Designing an antibody Fv against muconolactone Delta-isomerase

The target, muconolactone Delta-isomerase from Actinomycetes: MEFLVHIEVNWPPDGDPDERRRLAEAEMARGKELAQAGLMKRLWRIPGRWANWGLWEAPDATALHDAVASLPLWPWMTVEVHPVAVHPNDPPGYMS

The starting Fv: VH: EVQLVESGGGLVQPGGSLRLSCAASGFTSNIVAAHWVRQAPGKGLEWVAVVWRNGSSTNYADSVKGRFTISADTSKNTAYLQMNSLRAEDTAVYYCSRADISSFDYFAYWGQGTLVTVSS VL: DIQMTQSPSSLSASVGDRVTITCRASQDILFYLAWYQQKPGKAPKLLIYSADKLHSGVPSRFSGSRSGTDFTLTISSLQPEDFATYYCQQNDIVKSRWTFGQGTKVEIK

The predicted pose of the binder on its target:
Amino acid sequence: MEFLVHIEVNWPPDGDPDERRRLAEAEMARGKELAQAGLMKRLWRIPGRWANWGLWEAPDATALHDAVASLPLWPWMTVEVHPVAVHPNDPPGYMS
Amino acid sequence: EVQLVESGGGLVQPGGSLRLSCAASGFTSNIVAAHWVRQAPGKGLEWVAVVWRNGSSTNYADSVKGRFTISADTSKNTAYLQMNSLRAEDTAVYYCSRADISSFDYFAYWGQGTLVTVSS
Amino acid sequence: DIQMTQSPSSLSASVGDRVTITCRASQDILFYLAWYQQKPGKAPKLLIYSADKLHSGVPSRFSGSRSGTDFTLTISSLQPEDFATYYCQQNDIVKSRWTFGQGTKVEIK
């Protein structure tokens, strides 16, 4: 199944900047692993926000949740999940 | 539940080669990576290698880099460890493990292990 | 690379004793630490993940804790089946590497 996932990171203004930096580095590394595992297919930065849209693929909603919740920044995330289906007008080869 | 069975261990001379296999069965749809972990006789555990489900992303411990190659055949639910230029210090029980979506950071699934002995 | 210093290397204890085992990381590893039990001739068994979370089916007498880079496994009341070797393990997710401590052998007194 494919899912469009919106993630926004809500880091506290008085949070430790060294912890923020380490978590952001770990987040990037886990994101790479999720891509290597075939779970995160695309990821787009939302300009001006610590937020992204992603195209994810997982067997079911529980597997998707577990994958997203494995991100180091999970405790500070607001997440929206939108399952998507095949559309007959989907252009061939655009995102390949 | 995932079940793992290793095979291919045995006695080999220094400089020789072996290929280990790890077959997975059970619910494998959530498996995202395969690992090898080894244990020399009377010694501790040592992580050896990982291959991700994309089949091409790998990493190795420094002690084996350049000599060992991990691979996977997803159609057979099987991971492999090709061990070349074997040395006496490679003598160990080799365990395979799998990571699923919820176990990226730790080893929840272990096979029974297969013994590799490198001796003249 | 991240080094895990596990202590003690061995200990003797009696059934019913409270046992503690410590792992120290050479740098900050957040909560990415697990504990394993291994009996002779068997594969390791996961006890604790994410520093303090009990794996399914593991008895509640096992617990884990973190203080900075110091991690502790506690067995609140040692049972006969708990005589084994225990390992800590960290995941360096930035480098995609896994490292084990040297192990702690728990023996019957």
């Amino acid at each position: 199944m494919e899912f469009l996932v919106h993630i926004e990171v809500n880091w506290p203004p008085d949070g430790d900047p060294d912890e923020r930096r380490r978590l952001a580095e770990a987040e990037m590394a886990r994101g790479k692993e999720l891509a290597q595992a075939g779970l995160m297919k695309r990821l787009w930065r939302i300009p001006g926000r610590w937020a992204n849209w992603g195209l994810w693929e997982a067997p079911d909603a529980t597997a998707l949740h577990d994958a997203v919740a494995s991100l180091p920044l999970w405790p500070w995330m607001t997440v929206e999940v939108h399952p998507v289906a095949v559309h007959p007008n989907d252009p061939p080869g655009y995102m390949s | 539940e995932v079940q793992l069975v290793e095979s291919g261990g045995g006695l080999v001379q220094p400089g020789g080669s072996l290929r280990l296999s790890c077959a997975a069965s059970g619910f494998t749809s959530n498996i995202v990576a395969a690992h090898w972990v080894r244990q020399a006789p009377g010694k501790g555990l040592e992580w050896v290698a990982v291959v991700w489900r994309n089949g091409s992303s790998t990493n190795y411990a420094d002690s084996v880099k350049g000599r060992f190659t991990i691979s996977a055949d997803t159609s057979k639910n099987t991971a492999y460890l090709q061990m070349n230029s074997l040395r006496a210090e490679d003598t160990a029980v080799y365990y395979c493990s799998r990571a699923d979506i919820s176990s990226f950071d730790y080893f929840a699934y272990w096979g029974q292990g297969t013994l590799v002995t490198v001796s003249s | 690379d991240i080094q895990m210093t596990q202590s003690p290397s061995s200990l003797s204890a009696s059934v019913g004793d409270r046992v503690t085992i410590t792992c120290r990381a050479s740098q900050d590893i957040l909560f990415y630490l697990a504990w394993y039990q291994q009996k002779p001739g068997k594969a390791p068994k996961l006890l604790i993940y994410s520093a303090d979370k009990l794996h399914s089916g593991v008895p509640s007498r096992f617990s884990g804790s973190r203080s900075g880079t110091d991690f502790t496994l506690t067995i609140s009341s040692l049972q006969p089946e708990d005589f084994a070797t225990y390992y800590c393990q960290q995941n360096d997710i930035v480098k995609s590497r896994w490292t084990f401590g040297q192990g702690t052998k728990v023996e019957i007194k």

The site is mostly helical, with nearby loops, and mixes charged Arg30, Glu33 and Asp66 with nonpolar Ala26, Leu34, Ala37 and Leu39. At the start, VH CDR-H2 meets target Gln36 and Ala37, CDR-H3 packs across the nonpolar surface and pairs with Arg30, and VL reaches from Arg22 to Glu33.

Binder residues are labelled VH or VL, and all others belong to the target. Numbering runs sequentially along each chain, without an antibody scheme. Every structure and outcome here is computed, and none is measured. Each variant is built on the running best and compared with it.

Q: What does VH W52M + S102T do to the starting design?

A: Computed binding goes down. VH Trp52 in CDR-H2 packs against Glu33 and Gln36 and hydrogen-bonds to Gln36, whereas methionine only grazes Gln36. VH Thr102 in CDR-H3 gains a contact with Ala63, but neighbouring VH Ile101 loses Asp66 and Ala67. Losing the broad ring and its hydrogen bond is a plausible cause, though the two changes cannot be separated.

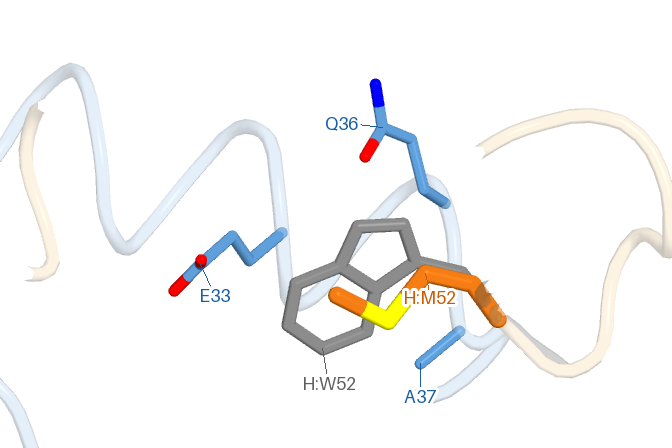
VH W52M beside target Glu33, Gln36 and Ala37, with the old side chain gray, the new one orange and target residues blue. Here and below, any dashes link polar atoms that lie close in one sampled model; the discussion ignores those that don't recur across predictions.

Q: What about adding one carbon in CDR-H1, with VH V32I?

A: Computed binding stays about level. Valine and isoleucine both rest on Ala37, so the extra carbon seems to find nothing new to do. The starting design remains the running best.

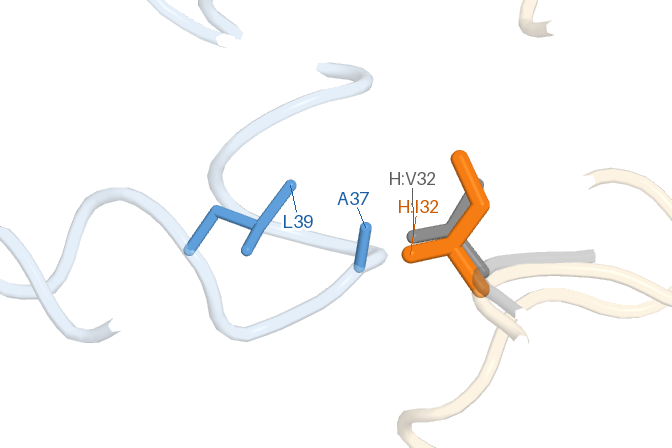
VH V32I with target Ala37 and Leu39.

Q: How does VH S102D fare?

A: It is predicted to bind far worse, and no reliable pose emerges. The original serine sits just within reach of Asp66. Aspartate would bring one negative charge toward another, so repulsion is a reasonable inference.

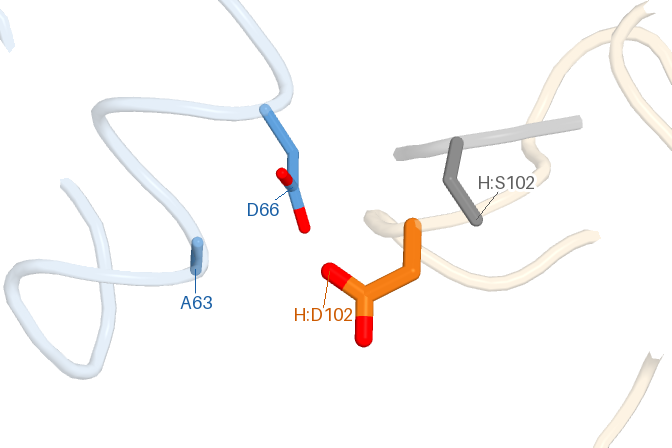
VH S102D with target Ala63 and Asp66.

Q: What follows from VH D105N + VL L30G + VL I93V?

A: Computed binding drops, and the Fv cannot be placed with confidence. VH Asp105 in CDR-H3 forms a salt bridge with Arg30, which neutral asparagine cannot make. VL Ile93 in CDR-L3 packs on Ala26 and Arg30, and VL Leu30 in CDR-L1 brushes Arg22 and Leu23. Both become smaller, so any of the three changes could contribute.

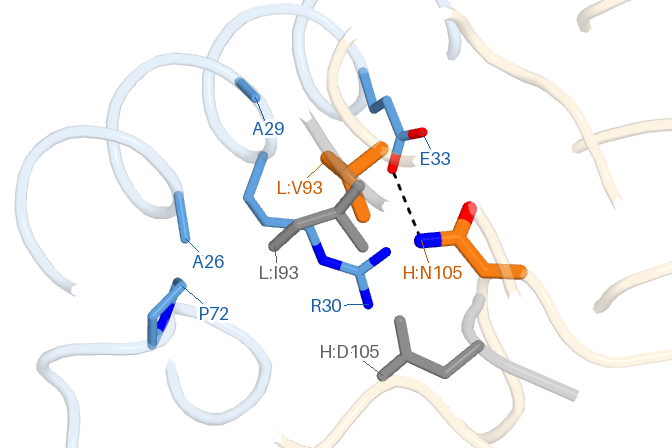
VL I93V and VH D105N with target Ala26, Ala29, Arg30, Glu33 and Pro72.

Q: What happens when VL Y32F removes a hydroxyl from CDR-L1?

A: Computed binding goes up, and this variant becomes the running best. The tyrosine hardly reaches Pro72, while phenylalanine packs against Ala26. VH Phe104 also picks up Ser70, although VL Ser96 loses its hydrogen bond to Glu33. A ring without a polar tip probably settles more easily against the methyl group of alanine.

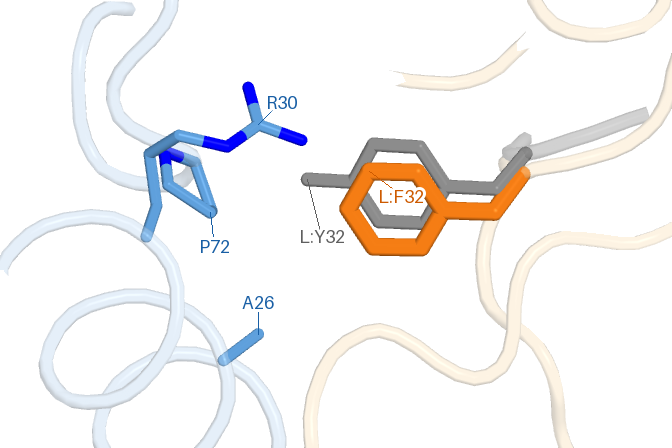
VL Y32F with target Ala26, Arg30 and Pro72.

Q: With VL Phe32 in place, what comes of VH D105N + VL D28E?

A: The variant is predicted to bind worse. VH Asn105 keeps only a hydrogen bond to Arg30 where aspartate has a salt bridge. In CDR-L1, VL Glu28 still lies against Arg22 but loses the salt bridge that aspartate makes there. Two charge pairs disappear together, which likely explains the decline. Keeping a charge, as D28E does, need not keep its pairing.

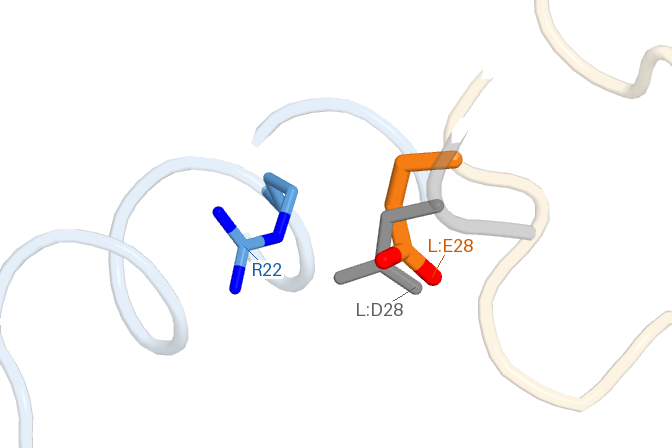
VL D28E with target Arg22.

Q: Where does VH I101L + VL L30P lead?

A: Computed binding falls sharply, leaving no trustworthy pose. VH Ile101 in CDR-H3 fits against Leu39, Ala63, Asp66 and Ala67, and leucine branches at a different carbon. VL Leu30 now packs on Leu23, and proline would both shorten that side chain and constrain the loop. Either change might be responsible.

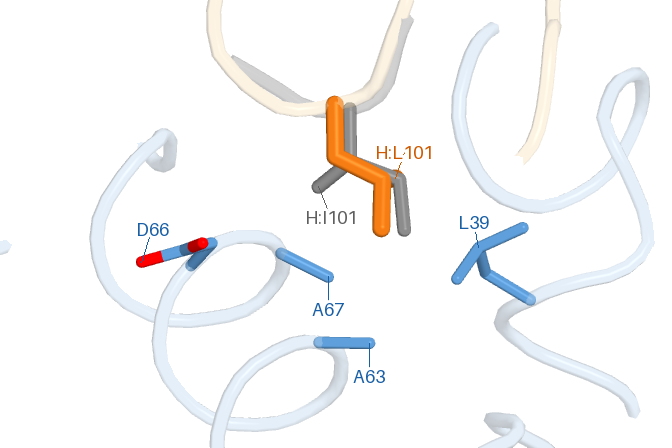
VH I101L with target Leu39, Ala63, Asp66 and Ala67.

Q: What is the effect of two new aromatic rings, VH S57Y + VL L30F?

A: This pair is predicted to bind much worse, with no dependable placement on the target. VH Ser57 in CDR-H2 hydrogen-bonds to Gln36 at close range, and VL Leu30 lies against Leu23. Larger rings may crowd either spot, but without a pose that remains a guess.

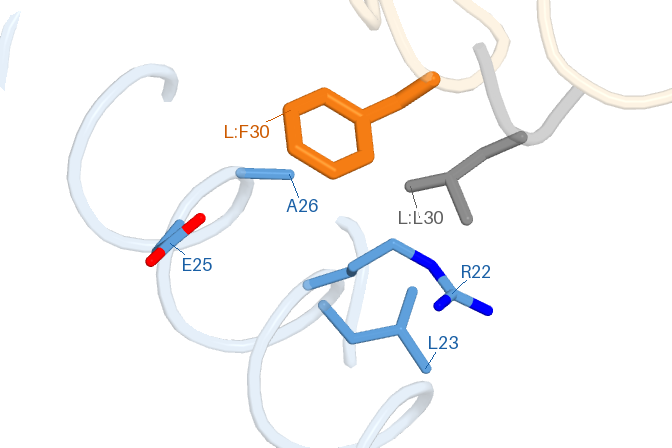
VL L30F with target Arg22, Leu23, Glu25 and Ala26.

Q: How about VH I101F + VH F104L + VL N91S?

A: Computed binding goes down a long way, and the model settles on no convincing complex. Both main packing residues of CDR-H3 change at once: VH Ile101, by Leu39, and VH Phe104, which covers Arg30, Glu33, Leu34 and Ser70. VL Asn91 in CDR-L3 has only a glancing contact with Arg30. Reshaping so much nonpolar surface may spoil the fit, though no single change can be blamed.

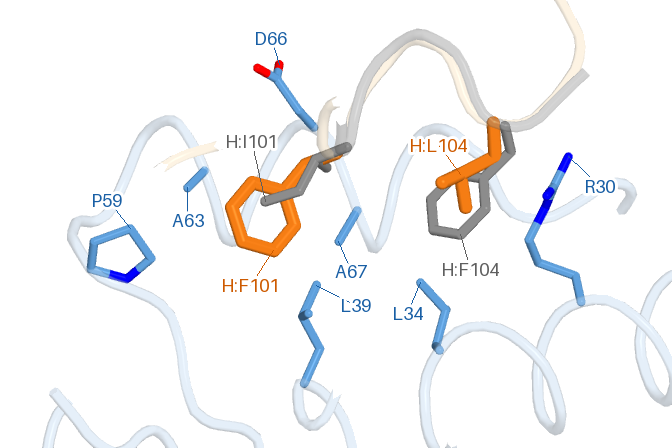
VH I101F + F104L with target Arg30, Leu34, Leu39, Pro59, Ala63, Asp66 and Ala67.

Q: What does VH D105Q + VL F32V + VL N91W give?

A: It is predicted to bind far worse, and its position on the target is uncertain. Glutamine removes the charge that pairs with Arg30, valine removes the ring that meets Ala26, and tryptophan adds bulk near Arg30. All three could disturb the same face of the helix.

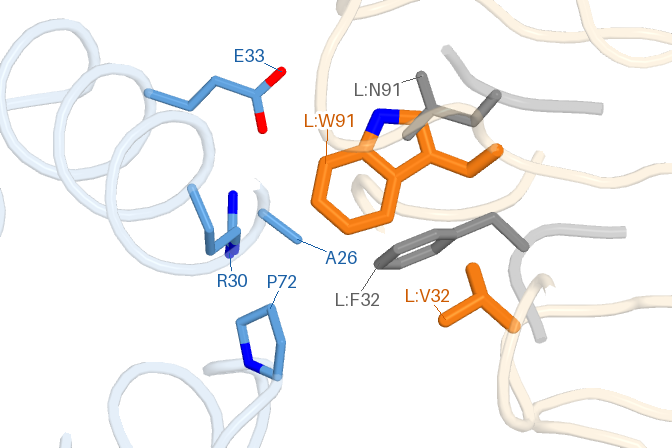
VL N91W + F32V with target Ala26, Arg30, Glu33 and Pro72.

Q: What happens with VH S102R + VL N91H + VL R97L?

A: The variant is predicted to bind better, and all three changes are carried forward. VH Ser102 has no steady contact, but arginine forms a salt bridge with Asp60 and packs on Ala63. VL His91 hydrogen-bonds to Glu33, replacing the faint touch of asparagine on Arg30. VL position 97 makes no lasting contact before or after. Nearby, VH Ile101 gains Pro59, while VH Asn54 lets go of Gln36.

Supplying partners for two target acids plausibly drives the gain, though no change is isolated. That reading also fits the poor result with aspartate at VH 102.

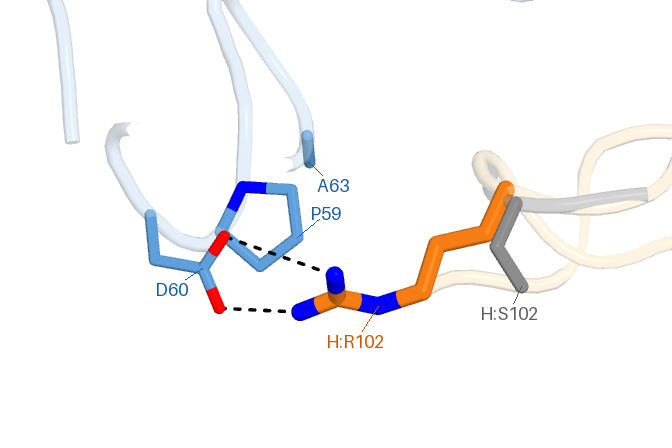
VH S102R with target Pro59, Asp60 and Ala63, the old binder laid onto the new pose.

Q: On this new running best, how does VH W52Y + I101L perform?

A: Computed binding declines. VH Tyr52 retains the packing of tryptophan on Glu33, Gln36 and Ala37, but its hydrogen bond goes to Glu33 instead of Gln36. VH Leu101 touches Leu39 and Pro59, just as isoleucine does. With such similar contacts, the cause is unclear, although both replacements for VH Trp52 give up the bond to Gln36.

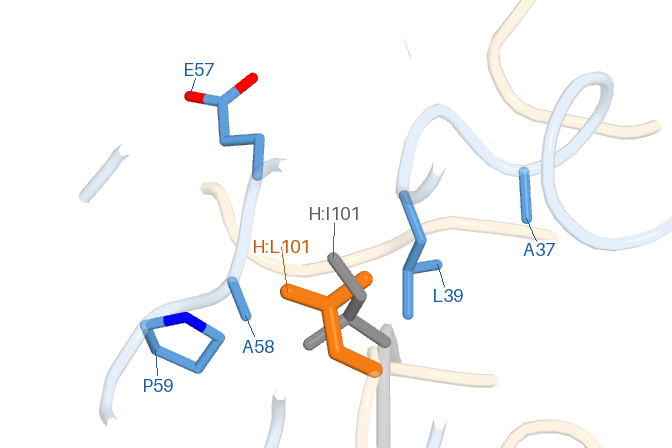
VH I101L with target Ala37, Leu39, Glu57, Ala58 and Pro59.

Q: What results from VH D105W + VL H91Y?

A: A large drop in computed binding follows. VL Tyr91 preserves the hydrogen bond to Glu33, but VH Trp105 makes no steady contact, so the Arg30 salt bridge is gone. The pose shifts, and VH Trp52 loses its bond to Gln36 and its packing on Ala37. Aspartate at VH 105 sits close to like-charged Glu33, yet its pairing with Arg30 appears to be worth that cost.

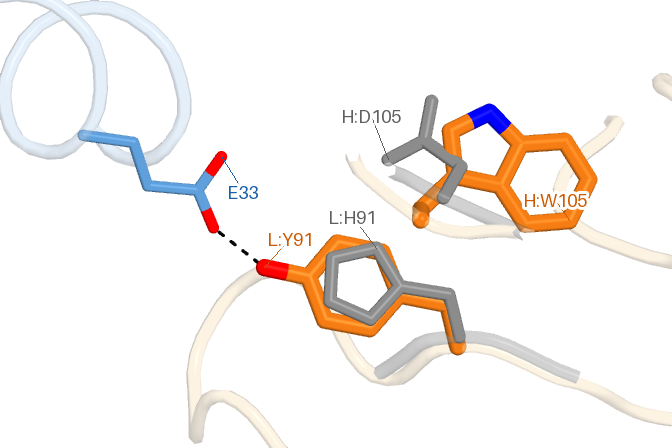
VL H91Y and VH D105W with target Glu33, the old binder laid onto the new pose.

Q: And VH N54D + F104I?

A: Computed binding rises, making this the running best. VH Asp54 in CDR-H2 just grazes Gln36, where asparagine has no steady contact. VH Ile104 keeps Arg30 and Ala37 but gives up the contacts of phenylalanine with Leu34 and Leu39, and VH Arg53 regains packing on Ala37. The contacts do not readily explain the improvement, and neither change is tested alone.

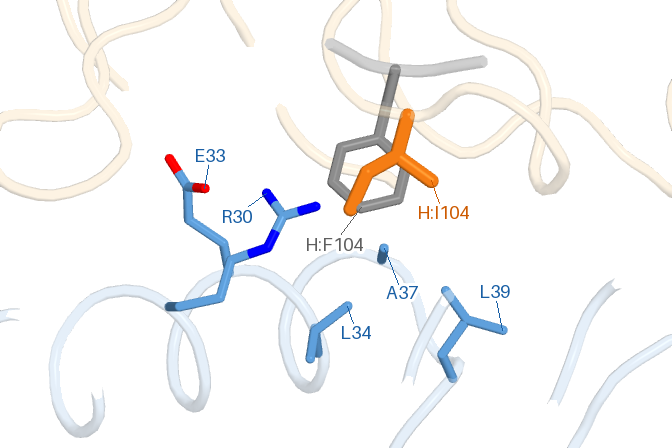
VH F104I with target Arg30, Glu33, Leu34, Ala37 and Leu39.

Q: What if the acid at VH 105 grows by one carbon, in D105E?

A: The variant is predicted to bind worse. Glutamate keeps the salt bridge to Arg30 and is no longer close to Glu33. Around it, VH Ile104 gains Glu33 and Leu34 and VL Ile93 trades Pro72 for Ala26, while VL Phe32 loses Ser70. VL Ser96 also loses a hydrogen bond to Glu33, which it has in the running best. The longer side chain seems to unsettle its neighbours, suggesting that length matters as well as charge.

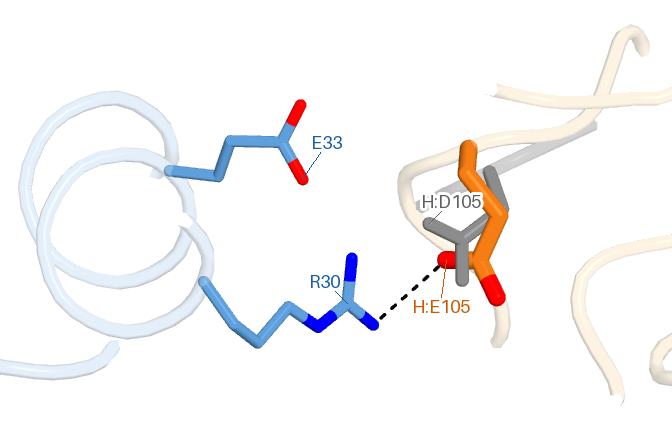
VH D105E with target Arg30 and Glu33.

Q: How does VH V32S + VL I93N + VL V94M turn out?

A: Computed binding goes down steeply. VH Ser32 scarcely reaches Ala37. VL Asn93 exchanges packing on Arg30 and Pro72 for a hydrogen bond to the Ala26 backbone, and VL Met94 meets Glu25 where valine meets Ala26. The salt bridge from VH Arg102 to Asp60 also breaks. The new polar contacts apparently fail to repay these losses.

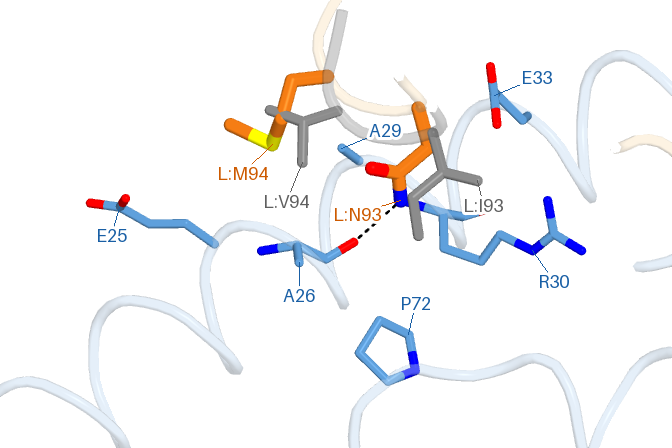
VL I93N + V94M with target Glu25, Ala26, Ala29, Arg30, Glu33 and Pro72.

The best design overall carries VH N54D + S102R + F104I and VL Y32F + N91H + R97L. It is predicted to bind far better than the start, with a confidently modelled interface.

Its sequence: VH: EVQLVESGGGLVQPGGSLRLSCAASGFTSNIVAAHWVRQAPGKGLEWVAVVWRDGSSTNYADSVKGRFTISADTSKNTAYLQMNSLRAEDTAVYYCSRADIRSIDYFAYWGQGTLVTVSS VL: DIQMTQSPSSLSASVGDRVTITCRASQDILFFLAWYQQKPGKAPKLLIYSADKLHSGVPSRFSGSRSGTDFTLTISSLQPEDFATYYCQQHDIVKSLWTFGQGTKVEIK

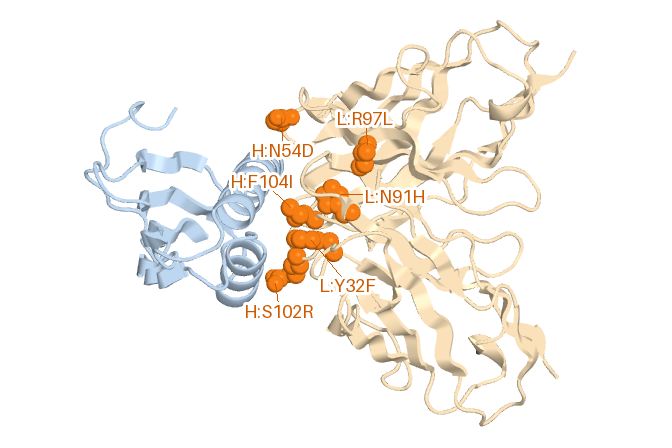
The whole final complex, with the target pale blue, the binder pale orange and side chains that differ from the start as orange spheres.

For this target, the predictions favor well-placed partners for its charges. Arg30 pairs with a short acid, VH Asp105. The target's acids take positive groups or hydrogen-bond donors: VH Arg102 for Asp60, VL Lys53 for Asp66, and VL His91 and Ser96 for Glu33. Gln36 is held by VH Trp52 and Ser57, and the Ala37 backbone by VH Arg53.

Between these, the predictions favor compact nonpolar side chains: valine or isoleucine at VH 32 on Ala37, VH Ile101 on Leu39 and Pro59, VH Ile104 on Arg30 and Ala37, and VL Ile93 and Val94 by Pro72 and Ala26. VL 32, which ends up against Arg30 and Ser70, does better as phenylalanine than as tyrosine.

The clearest things to avoid are an acid at VH 102 and a longer acid at VH 105. With less certainty, since the changes come in groups, the predictions also disfavor neutralizing VH Asp105, replacing VH Trp52, VH Ile101 or VL Leu30, and putting polar residues at VH 32 or VL 93.